Biochemist: A tryptophan sits on a helix of our target, a DUF2188 domain-containing protein from Actinomycetes, with a strand and a loop completing the site. The binder is an antibody Fv, numbered sequentially along each chain.

The target sequence is: MAWSWKLEKADGQDAGAAEETFPTRSDAESWLGENWRDLRADGVERVVLLDDGAAVYTMSLDEA

The starting Fv is: VH: EVQLVESGGGLVQPGGSLRLSCAASGFTFSDYSIHWVRQAPGKGLEWVAYIDLSDGSTDYADSVKGRFTISADTSKNTAYLQMNSLRAEDTAVYYCSRSLFDIPGLFGLLYWGQGTLVTVSS VL: DIQMTQSPSSLSASVGDRVTITCRASQAISKYLAWYQQKPGKAPKLLIYAASILQSGVPSRFSGSGSGTDFTLTISSLQPEDFATYYCQSRDSGITFGQGTKVEIK

Backbone model:
């Protein structure tokens, strides 16, 4: 069982996956909390949480 | 394990001052925002202020602007709420909290302390 | 400033009931809405963020939905531990809680 993030840039362009995988959803979410600023600086606008490749939710990194 | 512990509450007269502390542990303090949320006896929740520890930016509820100042000492993993010109309506339990994420468009206050009571009364 | 109005202010329900609580924003907001549960003498507990995403460890009987101005929290089959006060919270154009909805035993 592996949790991971799919990264999306403007226009829904696929920016690839984050290289990390995580044993739990909580671990994946903690990683995002520590790294989202770097992802945004690299042009990532949205992230998709994957559970063994299956999308669980999409989250915007943009300002509200 | 993330922990937040508030302290510094007590009884104070109107016009007085009090400083609350929020001691944090179990996470990288400088990566997140710390929020203060208060709850008057028998009433609902009211957001008070935050400090973004990554860049030092702050914001305040209109009800406390000019009277309250949020700050932090990263060497002590502690945030503070300096409360000046206190009024009876500031009487509340004050919670400090950290979000799950510090993403501007997404929020949820996941970690909470147990609260500290501030009573403003003559 | 966005005002968040919860409906109802209180309700009485029995174990096993389906409960729906609504939260209305004074102007359209994105899906940046959270739901909290609070029991007397305790700090609030985050249930749902981003309008519909269940926080880790929250029972699946809780669900959230909505967008724009209208948001709902649903408990599909009320349990004894669900009797509490529920708050919505917006971050869009400020950080604002709803006034709360108390769920009581009928």
């Amino acid at each position: 069982m592996a949790w991971s993030w799919k990264l999306e840039k403007a226009d829904g362009q696929d920016a690839g996956a984050a290289e990390e995988t995580f044993p739990t959803r909580s671990d994946a979410e903690s990683w995002l909390g520590e790294n989202w600023r770097d992802l945004r600086a690299d042009g990532v606008e949205r992230v998709v949480l994957l559970d063994d490749g299956a999308a669980v939710y999409t989250m915007s990194l943009d300002e509200a | 394990e993330v922990q937040l512990v508030e302290s510094g509450g007590g009884l104070v007269q109107p016009g007085g001052s009090l400083r609350l502390s929020c001691a944090a542990s179990g996470f990288t303090f400088s990566d997140y925002s710390i929020h203060w949320v208060r709850q008057a006896p028998g009433k609902g929740l009211e957001w008070v202020a935050y400090i973004d520890l990554s860049d030092g930016s702050t914001d305040y509820a209109d009800s406390v602007k000019g009277r309250f100042t949020i700050s932090a000492d990263t060497s002590k993993n502690t945030a503070y709420l300096q409360m000046n010109s206190l009024r009876a309506e500031d009487t509340a339990v004050y919670y400090c909290s950290r979000s799950l994420f510090d993403i501007p468009g997404l929020f949820g206050l996941l970690y909470w302390g147990q609260g500290t009571l501030v009573t403003v009364s003559s | 400033d966005i005002q968040m109005t919860q409906s109802p202010s209180s309700l009485s329900a029995s174990v096993g009931d389906r409960v729906t609580i609504t939260c209305r924003a004074s102007q359209a907001i994105s899906k940046y809405l959270a739901w909290y549960q609070q029991k007397p003498g305790k700090a609030p507990k985050l249930l749902i963020y981003a309008a519909s995403i269940l926080q880790s460890g929250v029972p699946s009987r809780f669900s959230g939905s909505g967008s724009g101005t209208d948001f709902t929290l649903t408990i599909s089959s009320l349990q004894p531990e669900d009797f509490a006060t529920y708050y919505c919270q917006s971050r869009d154009s400020g950080i604002t809680f709803g006034q709360g909805t108390k769920v009581e035993i009928k």

How should I read the results?

Structural biologist: As informed guesses, since every structure and binding effect here is computed and none is measured. Each variant is built on the running best and compared with it. The starting Fv has no reliable pose on the target.

Biochemist: What does heavy D31S, in CDR-H1, do?

Structural biologist: It is predicted to bind better and becomes the running best. The Fv now settles into place, with heavy S31 resting against the target's E34 and making a backbone hydrogen bond to its R37. An aspartate so close to E34 would probably be repelled, whereas serine is small and neutral.

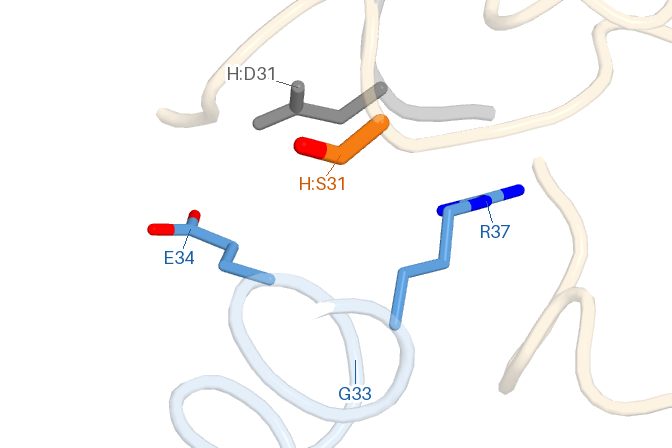
Heavy D31S is shown with target G33, E34 and R37, with the old side chain in gray, the new one in orange and target residues in blue. Each close-up shows one of several predicted models, with close polar atoms joined by dashes; a bond that most other predictions lack is treated as absent in the text.

Biochemist: And heavy G105E, in CDR-H3?

Structural biologist: That is expected to hurt. The glycine only grazes the target's A64, and with glutamate the pose becomes uncertain. The loop may need glycine's flexibility, or the charge may be unwelcome near the target's acidic tail.

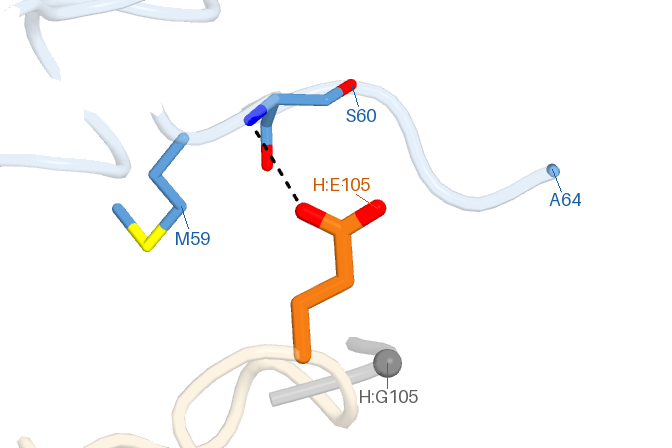
Heavy G105E is shown with target M59, S60 and A64.

Biochemist: What about heavy S54I, in CDR-H2?

Structural biologist: It is predicted to bind worse. The serine hydrogen-bonds to the target's R37, while the isoleucine variant has no dependable pose. Isoleucine is bulkier and has no hydroxyl, so it presumably makes a poor partner for that arginine.

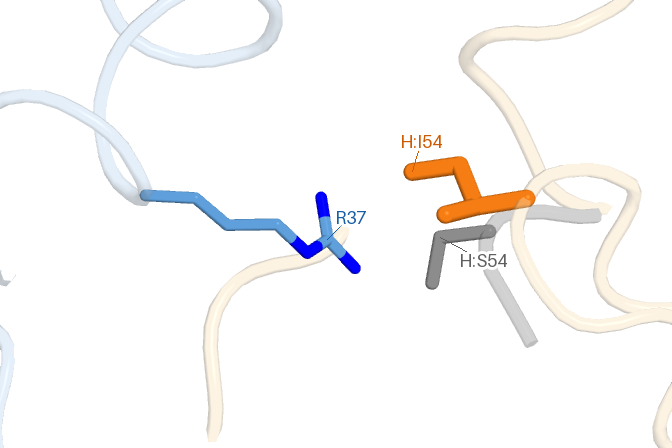
Heavy S54I is shown beside target R37.

Biochemist: How does heavy I103F, in CDR-H3, fare?

Structural biologist: It is expected to help, and we carry it forward. Isoleucine lies against the target's L32, W36 and L61. Phenylalanine keeps those contacts and also reaches M59, so the larger ring seems to fill this hydrophobic patch between helix, strand and loop more completely.

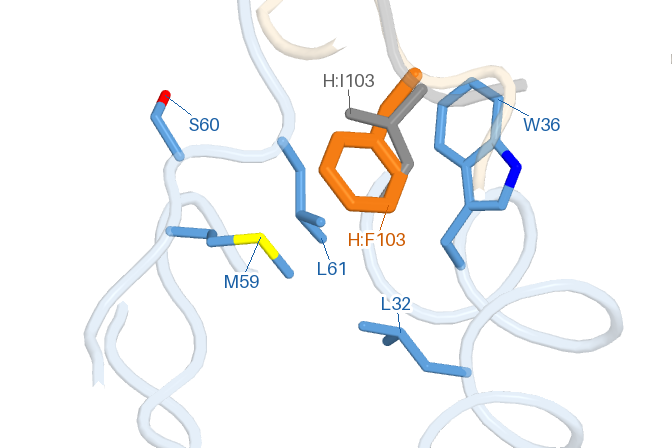
Heavy I103F is shown among target L32, W36, M59, S60 and L61.

Biochemist: And its neighbor, with heavy D102T?

Structural biologist: The variant is predicted to bind far worse. Aspartate only brushes the target's W36 and R37, yet threonine leaves the Fv without a clear pose. Such light contact doesn't explain the loss, though the charge may matter near R37 or the aspartate may shape CDR-H3.

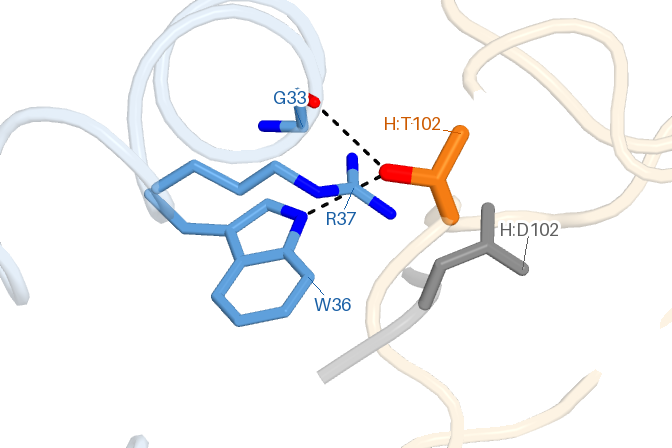
Heavy D102T is shown with target G33, W36 and R37.

Biochemist: What happens with light Y49F, in the framework?

Structural biologist: It is predicted to bind better and joins the running best. The tyrosine hydrogen-bonds to the target's R25, E29 and Y57, whereas phenylalanine simply packs against Y57. Hydrogen bonds at an interface must repay the cost of shedding water, and perhaps these don't.

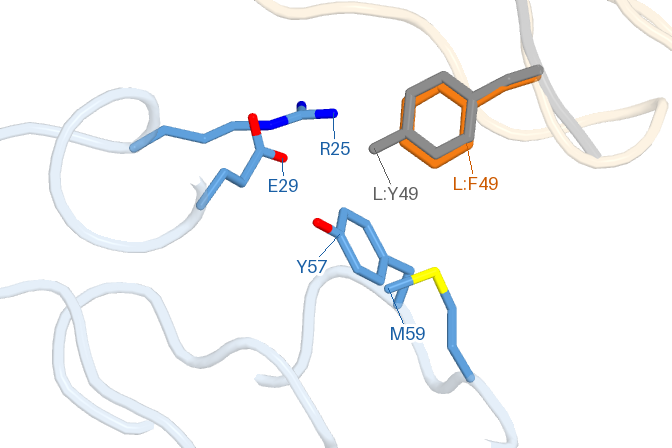
Light Y49F is shown with target R25, E29, Y57 and M59.

Biochemist: Does heavy F101L, in CDR-H3, change much?

Structural biologist: It is expected to hurt badly. The phenylalanine covers E29, L32 and G33 on the target's helix and touches M59 on the strand. With leucine, no convincing pose emerges. Glycine leaves an open spot on a helix, which a broad, flat ring probably covers better than a branched chain.

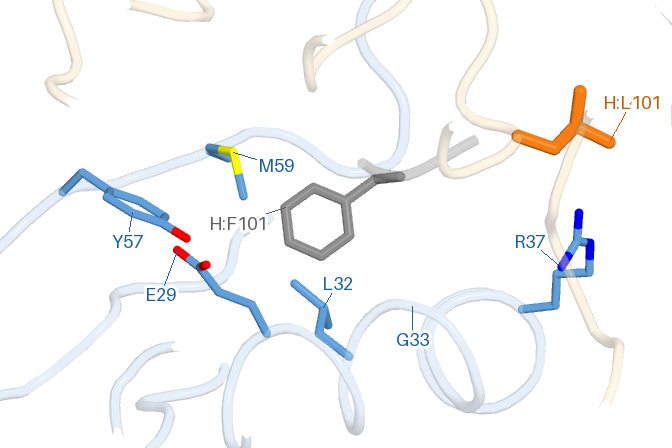
Heavy F101L, laid onto the earlier design's pose, is shown with target E29, L32, G33, R37, Y57 and M59.

Biochemist: What about heavy F103Y?

Structural biologist: It is predicted to bind much worse. The ring keeps the target's W36 and L61 but leaves L32 and M59 for R40, D62 and E63, hydrogen-bonding to the backbone from L61 to E63. Heavy D102 gains a salt bridge with target R37, while heavy T28 loses its packing on target E34 and heavy S31 its bond to R37. The hydroxyl seems to draw the ring out of the hydrophobic patch.

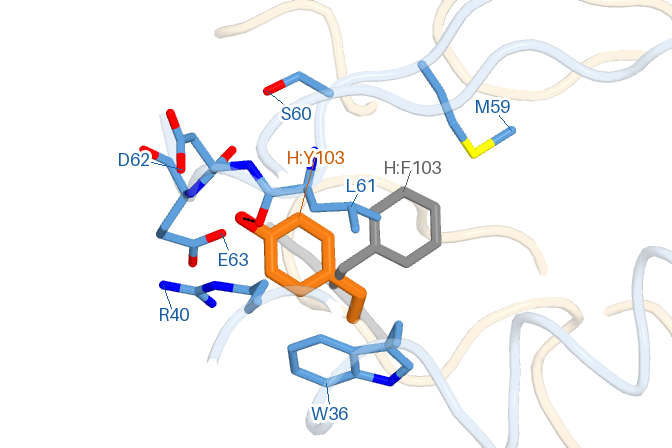
Heavy F103Y is shown with target W36, R40 and M59 through E63.

Biochemist: And light I53Y, in CDR-L2?

Structural biologist: That mutation is expected to hurt considerably. Isoleucine rests on the target's Y57. Tyrosine does too, adding M59 and a hydrogen bond to the backbone of T58, and the salt bridge between heavy D102 and target R37 appears again. These gains don't explain the result, although a larger residue might shift how the Fv sits.

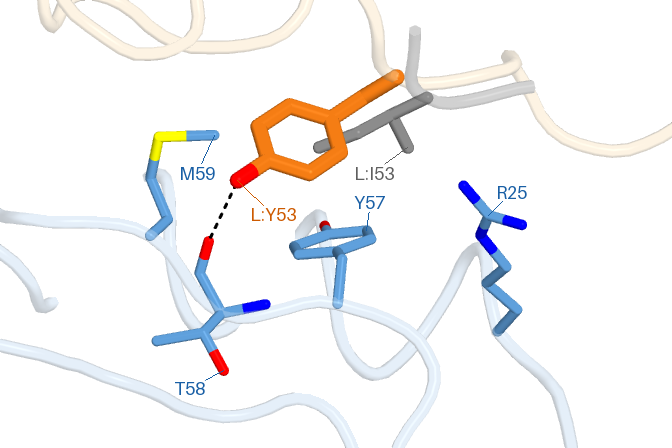
Light I53Y is shown with target R25, Y57, T58 and M59.

Biochemist: How does heavy D102M compare?

Structural biologist: It is predicted to bind far worse. The aspartate's faint contact with the target's W36 and R37 gives way to an unresolved pose. Neither a small polar residue nor a long hydrophobic one substitutes, which suggests that aspartate's charge or shape matters.

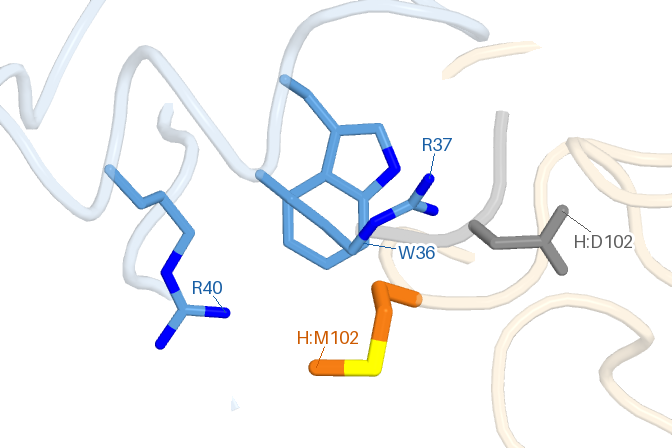
Heavy D102M is shown with target W36, R37 and R40.

Biochemist: What does heavy Y111R do, at the end of CDR-H3?

Structural biologist: It is expected to hurt a great deal. The tyrosine hardly touches the target's S26, but with arginine the Fv has no reliable placement. That contact tells us little. A positive charge may disturb the base of the loop or be repelled by the target's R25.

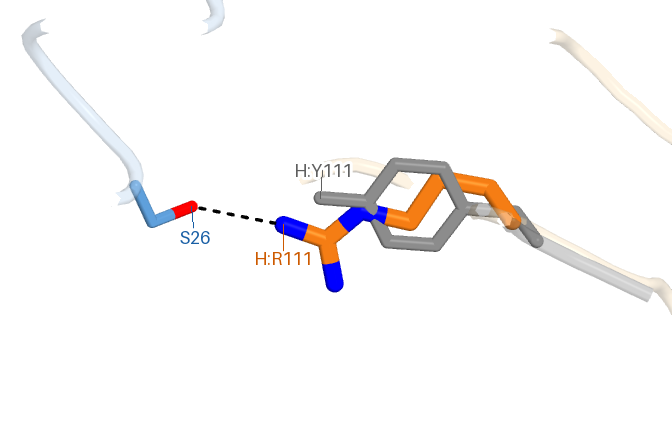
Heavy Y111R is shown near target S26.

Biochemist: And heavy F103V?

Structural biologist: It is predicted to bind worse. Valine holds on to the target's W36 and L61 but loses L32 and M59, so it is probably too short for the patch. Heavy D102 pairs with target R37 here too, without making up the difference.

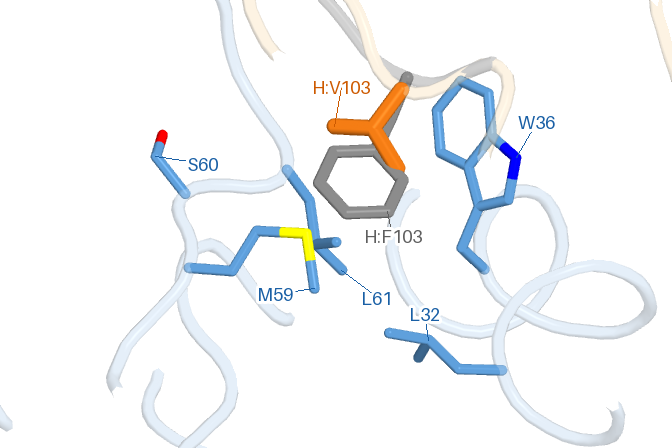
Heavy F103V is shown among target L32, W36, M59, S60 and L61.

Biochemist: What about heavy L106F, also in CDR-H3?

Structural biologist: This one is expected to help, and it enters the running best. Leucine has no consistent contact with the target, while phenylalanine reaches its M59. Heavy T28 also gains a backbone hydrogen bond to target E34. Methionine packs well against aromatic rings, so this likely extends the hydrophobic interface.

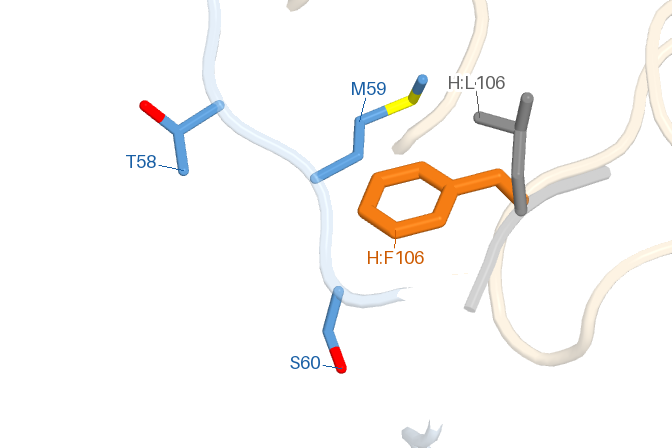
Heavy L106F is shown with target T58, M59 and S60.

Biochemist: How does heavy Y111L fare?

Structural biologist: It is predicted to bind about the same, so the tyrosine stays. The glancing contact with target S26 disappears and nothing lasting replaces it. The ring seems dispensable, which suggests the earlier trouble came from arginine itself.

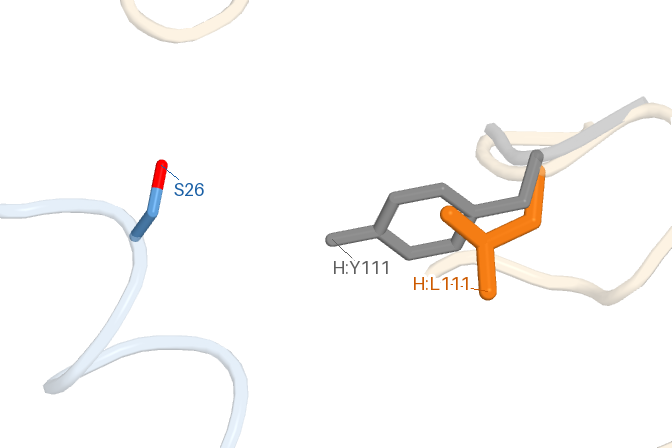
Heavy Y111L is shown near target S26.

Biochemist: What if the hydroxyl goes back, with light F49Y?

Structural biologist: The reversion is expected to hurt. Where phenylalanine packs on the target's Y57, tyrosine restores the hydrogen bonds to R25, E29 and Y57 and touches M59. However, heavy F101 loses target G33, so satisfying the hydroxyl may compromise packing elsewhere. Both directions of this swap favor phenylalanine.

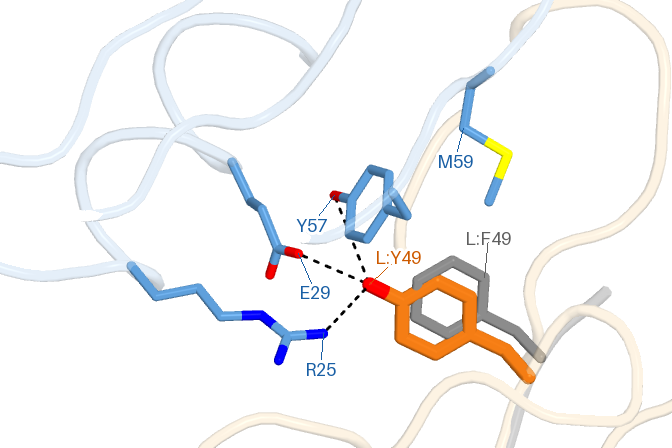
Light F49Y is shown with target R25, E29, Y57 and M59.

Biochemist: And heavy F103Y, now that heavy F106 is present?

Structural biologist: It is again predicted to bind worse, though by less. The ring leaves the target's L32 and M59, packs on W36, S60, L61 and E63, and hydrogen-bonds to the backbone from S60 to E63. Heavy F106 picks up target L32, perhaps softening the loss, but heavy F101 loses target E29 and heavy T28 its backbone bond to target E34.

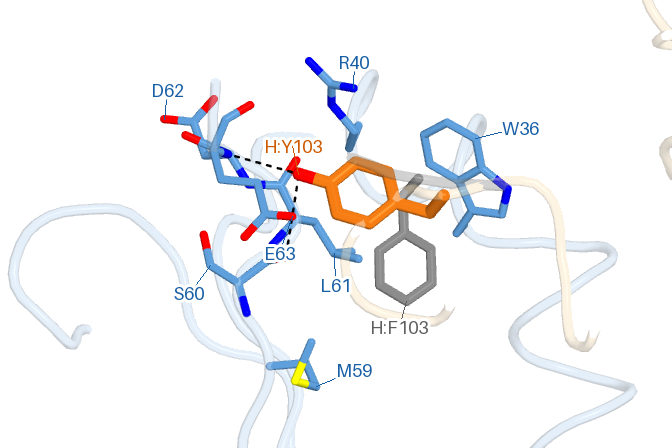
Heavy F103Y is shown beside target W36, R40 and M59 through E63.

Biochemist: What does heavy F106W do?

Structural biologist: It is expected to hurt severely. Tryptophan keeps the target's M59 and adds a hydrogen bond to the backbone of S60, and heavy D102 bridges to target R37. But heavy F101 comes off target G33, and heavy F103 off target L32. The bigger ring probably pries its neighbors away from the helix.

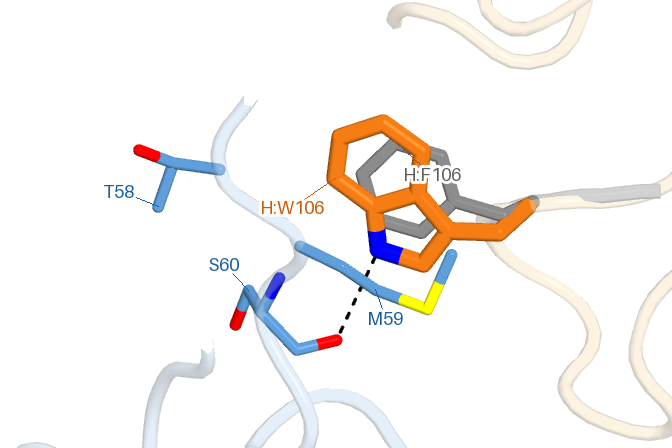
Heavy F106W is shown with target T58, M59 and S60.

Biochemist: Which design is best overall?

Structural biologist: The one carrying heavy D31S/I103F/L106F and light Y49F. It is predicted to bind far better than the start, with moderate confidence in the modelled interface.

Its sequence is: VH: EVQLVESGGGLVQPGGSLRLSCAASGFTFSSYSIHWVRQAPGKGLEWVAYIDLSDGSTDYADSVKGRFTISADTSKNTAYLQMNSLRAEDTAVYYCSRSLFDFPGFFGLLYWGQGTLVTVSS VL: DIQMTQSPSSLSASVGDRVTITCRASQAISKYLAWYQQKPGKAPKLLIFAASILQSGVPSRFSGSGSGTDFTLTISSLQPEDFATYYCQSRDSGITFGQGTKVEIK

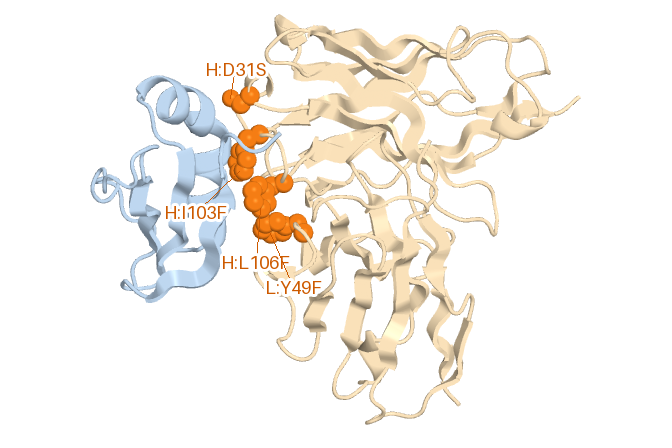
The whole final complex is shown with the target in pale blue, the binder in pale orange and the side chains that differ from the start as orange spheres.

Biochemist: So what does this target want from a binder?

Structural biologist: The predictions favor a core of phenylalanines. Heavy F101 covers the target's E29, L32 and G33, heavy F103 fills the patch of L32, W36, M59 and L61, and heavy F106 adds to M59. Light F49 and the compact light I53 pack on target Y57.

Around that core, they favor small, neutral, polar residues at heavy 31 and 54, facing the target's E34 and R37, along with aspartate at heavy 102 and glycine at heavy 105. Heavy T28, Y32 and P104 and light L54 and S56 also touch the target, but are untested.

They disfavor smaller aliphatic side chains at heavy 101, 103 and 106, tyrosine at heavy 103 or light 49 and 53, tryptophan at heavy 106 and arginine at heavy 111. Extra hydrogen bonds or a salt bridge to target R37 are no sure gain, especially when the rings lose their hold on the helix.